The starting design was a 76-residue helical minibinder, modelled against shikimate kinase from Alicyclobacillus. Every structure and every effect on binding described here was computed, and none was measured.

Target sequence: MTRVALVGPMGVGKSTVARLLAVGLGWRMVDLDSEIEQRSGKTVRQIFESETEQGFRMLESSTLDLVTKETVKGCCVLATGGGVVTTSVSREILFRDWETVWLTASPATMIQHLQFETSGRPLLDGAKDLFERIHKLSTDRAPLYQSVAKWTVSVDGLTAETVAQRIHELGGWTACNE

Starting design: MSEIMLGYIEAYARFLEEEMEAGRNNMTYRQKLELFARENGLTYESFREVMRREAEDEEEFRAAMHFLELLFYMFA

The binder lay against the target mainly through helices 1 and 4. Helix 1 followed the target from A127 to D140, with binder R14, E17 and E21 forming salt bridges to D129, R133 and K136, respectively. Helix 4 set F67, L70, L71, M74 and F75 against a greasy surface made of target M10, L114, L124, L130, I134 and L137, while binder F72 and Y73 met target F48. Each mutant was built on the best design so far, called the working design, and compared with it.

The first mutant, E59Q+A63E, was predicted to be tolerated. Binder position 59, in helix 4, gave up its salt bridge to target R121. The new E63, replacing an alanine that had rested against target T118, paired with R121 and hydrogen-bonded to S119, and binder E60 also reached R121. The arginine thus kept acidic partners, which may explain the even result. The working design was unchanged.

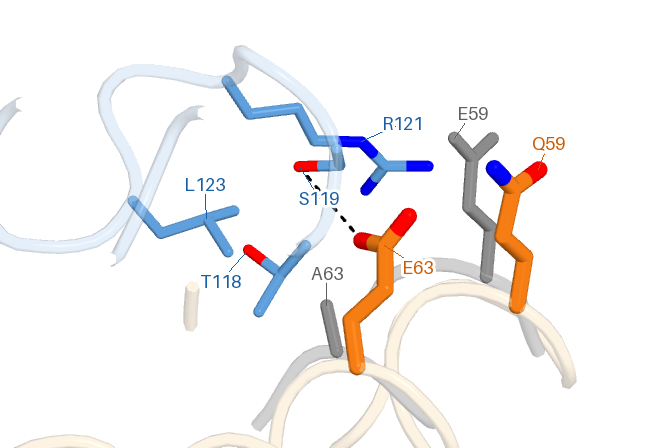
Binder swaps E59Q and A63E near target T118, S119, R121 and L123, with old side chains in gray, new ones in orange and target residues in blue. Throughout, dashed lines are the polar contacts of just the one model drawn; the text counts only contacts that most of the models share.

E10W+M27H was predicted to be severely damaging. In helix 1, binder E10 had hydrogen-bonded to the backbone of target K128, D129 and L130. Tryptophan occupied the same spot but made none of those bonds, lacking a carboxylate to accept them. Binder loop position 27 only grazed target T52 and E53 with either side chain. The lost bonds were the likelier cause, although the swaps were not tested separately.

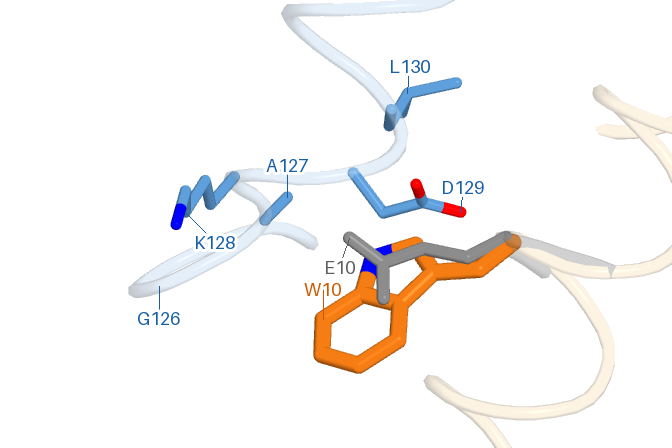
Binder swap E10W beside target residues G126 to L130.

For N25I+Y73R, the prediction was a tolerated change, and it was not adopted. Binder loop residue 25 bonded to target Q54 backbone to backbone, a link that survived the switch to isoleucine. In helix 4, R73 kept the tyrosine's contact with target F48 and also reached M10 and V44, plausibly because the long aliphatic stem of arginine can stand in for part of a ring.

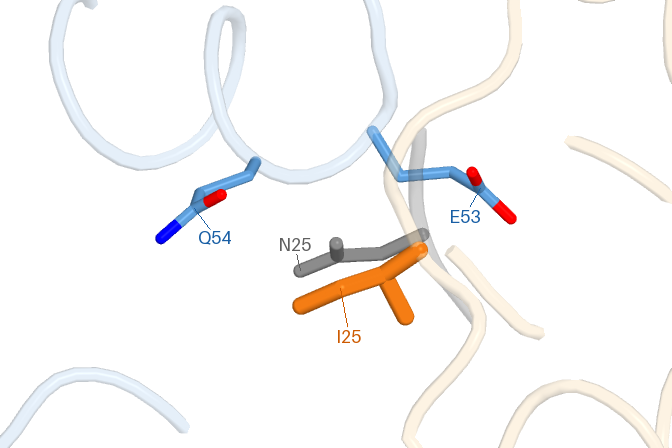
Binder swap N25I next to target E53 and Q54.

The single swap R14D was predicted to be damaging. On helix 1, the arginine had formed a salt bridge with target D129 while sitting near the like-charged R133. Aspartate reversed this, pairing with R133 but facing D129, which now also had binder E10 close by. The crowding of negative charge around D129 probably cost more than the new bridge returned.

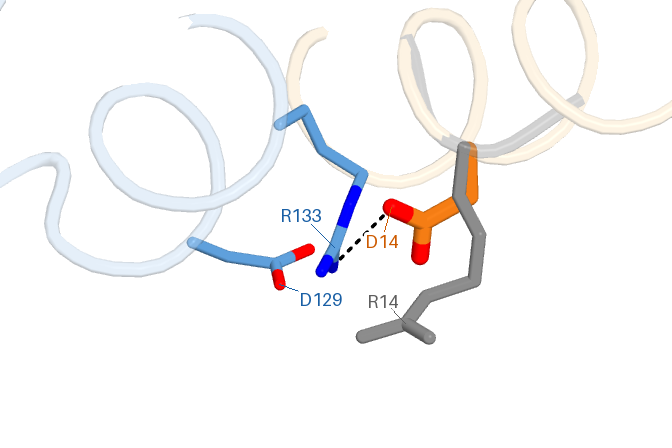
Binder swap R14D with target D129 and R133.

L6Y+E17Q, both in helix 1, came out as strongly damaging in the prediction. Binder L6 had touched target A127, whereas tyrosine lay against L124, D125 and L130 and hydrogen-bonded to the backbone of D125 and G126. The neutral Q17 lost the salt bridge to target R133 and touched L137 instead. Binder E10 also lost its bonds to the K128 and D129 backbone. Either swap could have disturbed the helix's seating, and the tyrosine's new contacts evidently did not compensate.

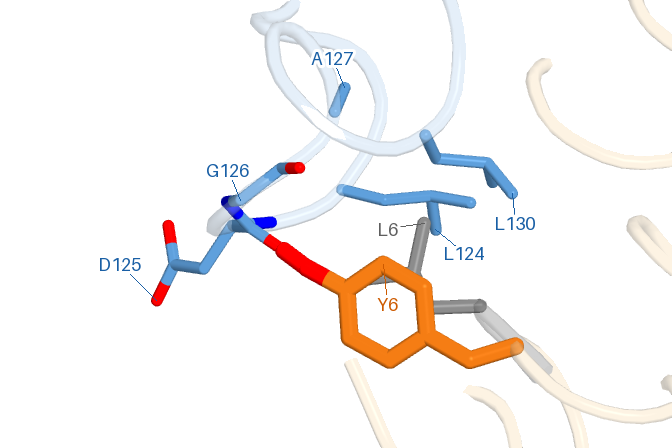
Binder swap L6Y among target L124, D125, G126, A127 and L130.

M20R was predicted to be highly damaging. The methionine, late in helix 1, had leaned against target L137, but the arginine left it and hydrogen-bonded to T139. Further back, binder E10 released the target's K128 and D129 backbone and paired with R133, while binder A13 met I134. This suggested that helix 1 had shifted along the target, so the loss may have reflected the altered pose more than the local fit of arginine.

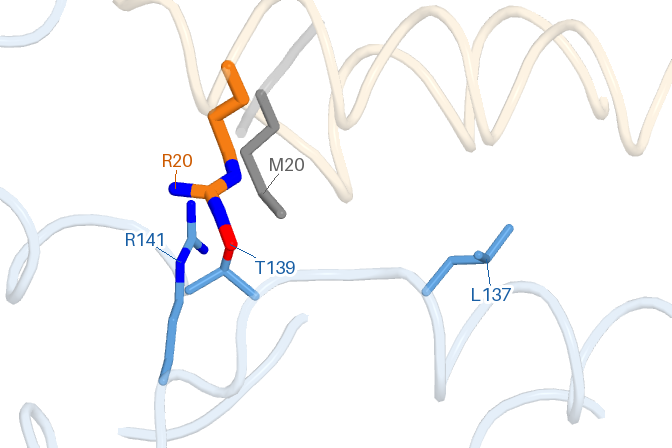
Binder swap M20R near target L137, T139 and R141.

The helix 4 pair H66N+Y73F was predicted to be tolerated and was left aside. The shorter asparagine kept little of the histidine's contact with target T118. Phenylalanine preserved the contact with target F48 and added one with R45. Neither the histidine ring nor the tyrosine hydroxyl seemed essential in this design.

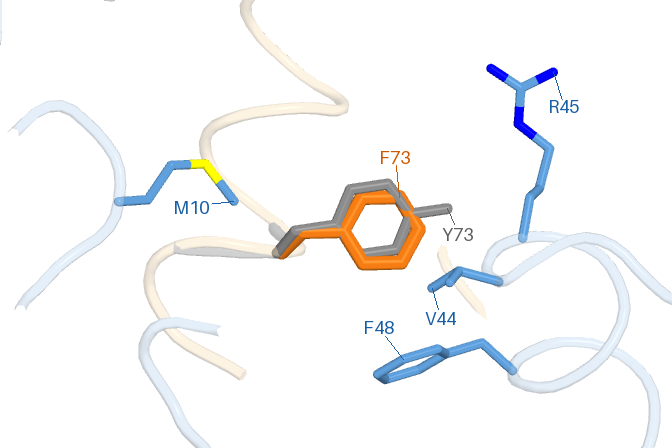
Binder swap Y73F with target M10, V44, R45 and F48.

With E21A, the predicted effect was very damaging. Near the end of helix 1, the glutamate had bridged to target K136, despite the nearby negative charge of D140. Alanine made no lasting contact, and binder E10 and A13 rearranged as they had with M20R. The bridge to K136 may therefore have helped to hold the whole helix in register.

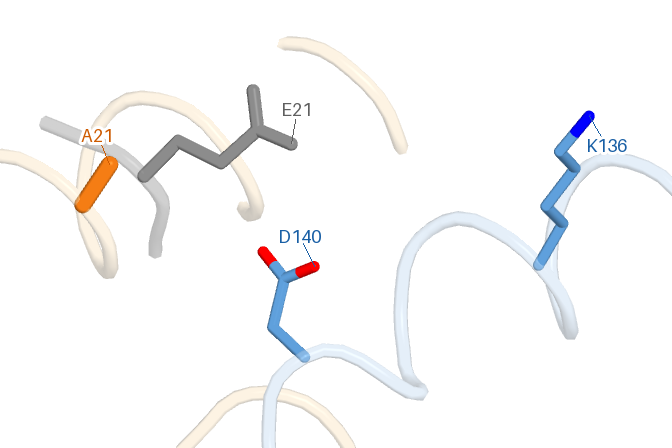
Binder swap E21A opposite target K136 and D140.

L71D was predicted to be severely damaging. The leucine, in helix 4, had sat against target L130, and with aspartate the binder could no longer be placed on the target with any confidence. No new contacts could be read, but burying a charge against a hydrophobic surface is costly and was a plausible cause.

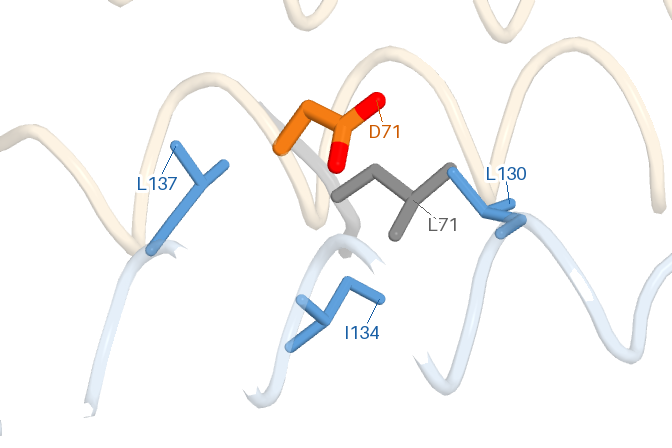
Binder swap L71D facing target L130, I134 and L137.

A63P was tolerated according to the prediction, leaving the working design as it was. Proline kept the alanine's contact with target T118 and added S119. Although proline often disrupts helices, this position lay early in helix 4, where it may be easier to accommodate.

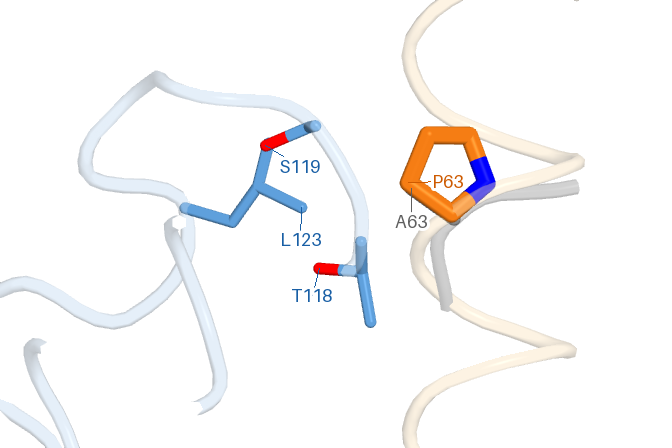
Binder swap A63P beside target T118, S119 and L123.

Next came E60W+E69W, predicted to be heavily damaging. These helix 4 glutamates had touched target L123 and bridged to target R45, respectively. The mutant had no reliable placement on the target, so the contacts could not explain the loss or show which tryptophan was responsible.

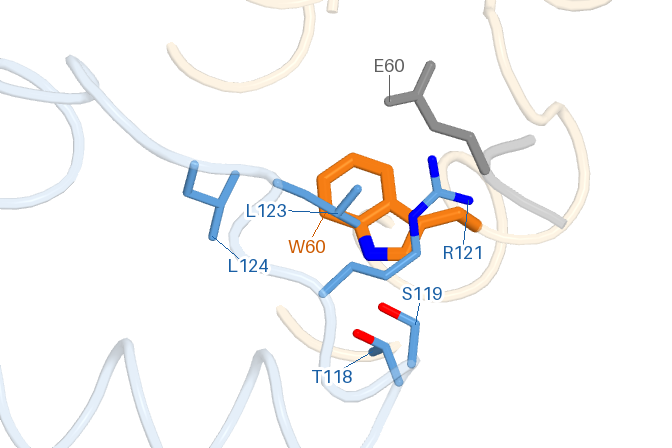
Binder swap E60W, overlaid on the working design's pose, near target T118, S119, R121, L123 and L124.

E10R+F67Q was also predicted to be severely damaging, and its binding pose was too uncertain to interpret. Arginine could not have accepted the target backbone hydrogen bonds that binder E10 did. In helix 4, polar glutamine replaced a ring that had nestled among target L114, T118, L124 and L130. Either loss might have been enough.

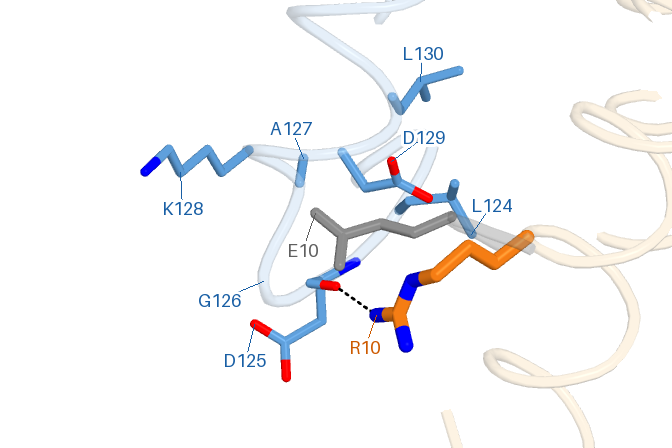
Binder swap E10R alongside target residues L124 to L130.

L6K+M20R was predicted to be advantageous. Binder K6 traded the leucine's contact with target A127 for a hydrogen bond to the D125 backbone. This time R20 stayed against target L137 and formed a salt bridge with D140, despite the nearby positive K136, and binder E10 kept its backbone bonds. Since M20R alone had fared so poorly, the lysine may have steadied helix 1 in a position where arginine could reach D140. L6K was not tested alone, so its independent worth remained unknown. Both swaps entered the working design.

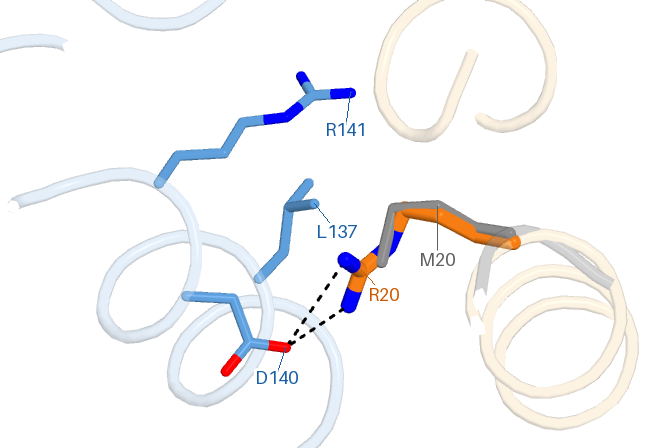
Binder swap M20R with target L137, D140 and R141.

On that background, E69Y was predicted to be advantageous. Tyrosine gave up the glutamate's salt bridge to target R45, but hydrogen-bonded to that residue's backbone and lay against both R45 and F48. Binder M27 and Y29 also gained backbone bonds to target E53 and F48, respectively, although binder E10 lost its bond to L130 and L70 left E117. A ring covering F48 and a closer fit of the neighbouring binder loop probably outweighed those losses. The swap was carried forward.

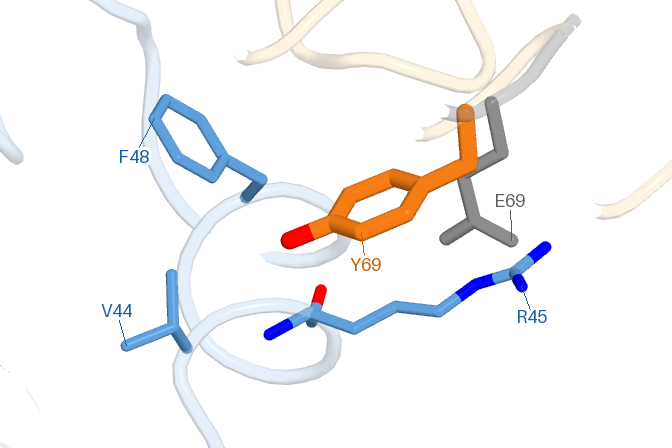
Binder swap E69Y next to target V44, R45 and F48.

M1V was predicted to be tolerated and was not kept. At the binder's N-terminus, valine touched target L123 just as methionine had, suggesting that either hydrophobic side chain served at this edge.

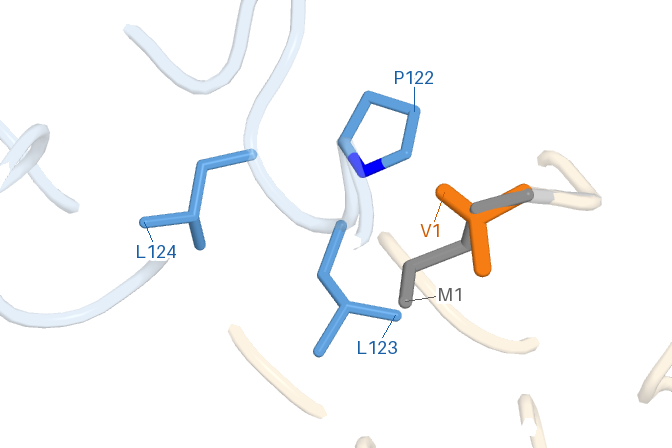
Binder swap M1V near target P122, L123 and L124.

The best design overall was L6K+M20R+E69Y. Its predicted binding was far better than that of the starting design, and its interface was modelled with confidence.

Final design: MSEIMKGYIEAYARFLEEEREAGRNNMTYRQKLELFARENGLTYESFREVMRREAEDEEEFRAAMHFLYLLFYMFA

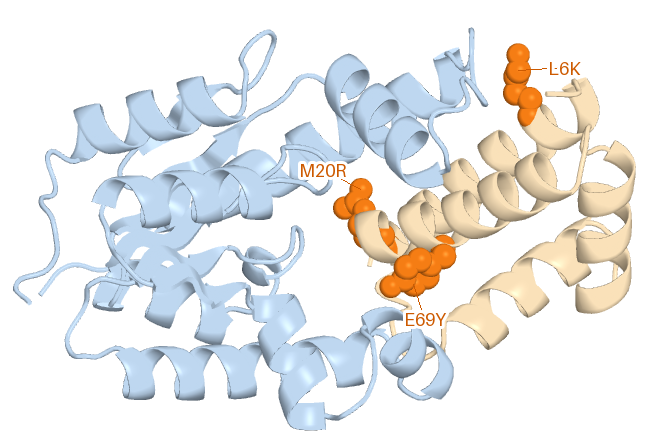
The whole final complex, with the target in pale blue, the binder in pale orange and the side chains that differ from the start as orange spheres.

For this target, the predictions favored a hydrophobic helix 4 beside a helix 1 held by well-matched polar contacts. Binder F67, L70, L71, M74 and F75 covered the greasy surface around target L114, L130 and L137, with L71 the only one tested by itself. Around target F48, the favored arrangement was a tyrosine at binder position 69 alongside F72 and Y73. Along helix 1, the predictions favored E10 against the target backbone near D129, a positive residue at 14 for D129, and acids at 17 and 21 for R133 and K136. The evidence for 14 and 21 came from single swaps, and that for 10 and 17 only from pairs. Arginine at 20, facing target D140, was favored only together with K6.

Binder positions 1, 25, 59, 63, 66 and 73 accepted the swaps tried without a predicted gain. The predictions argued against putting a negative charge at 71 or 14, removing the acid that met target K136, or making changes that pulled helix 1 off the target backbone near D129.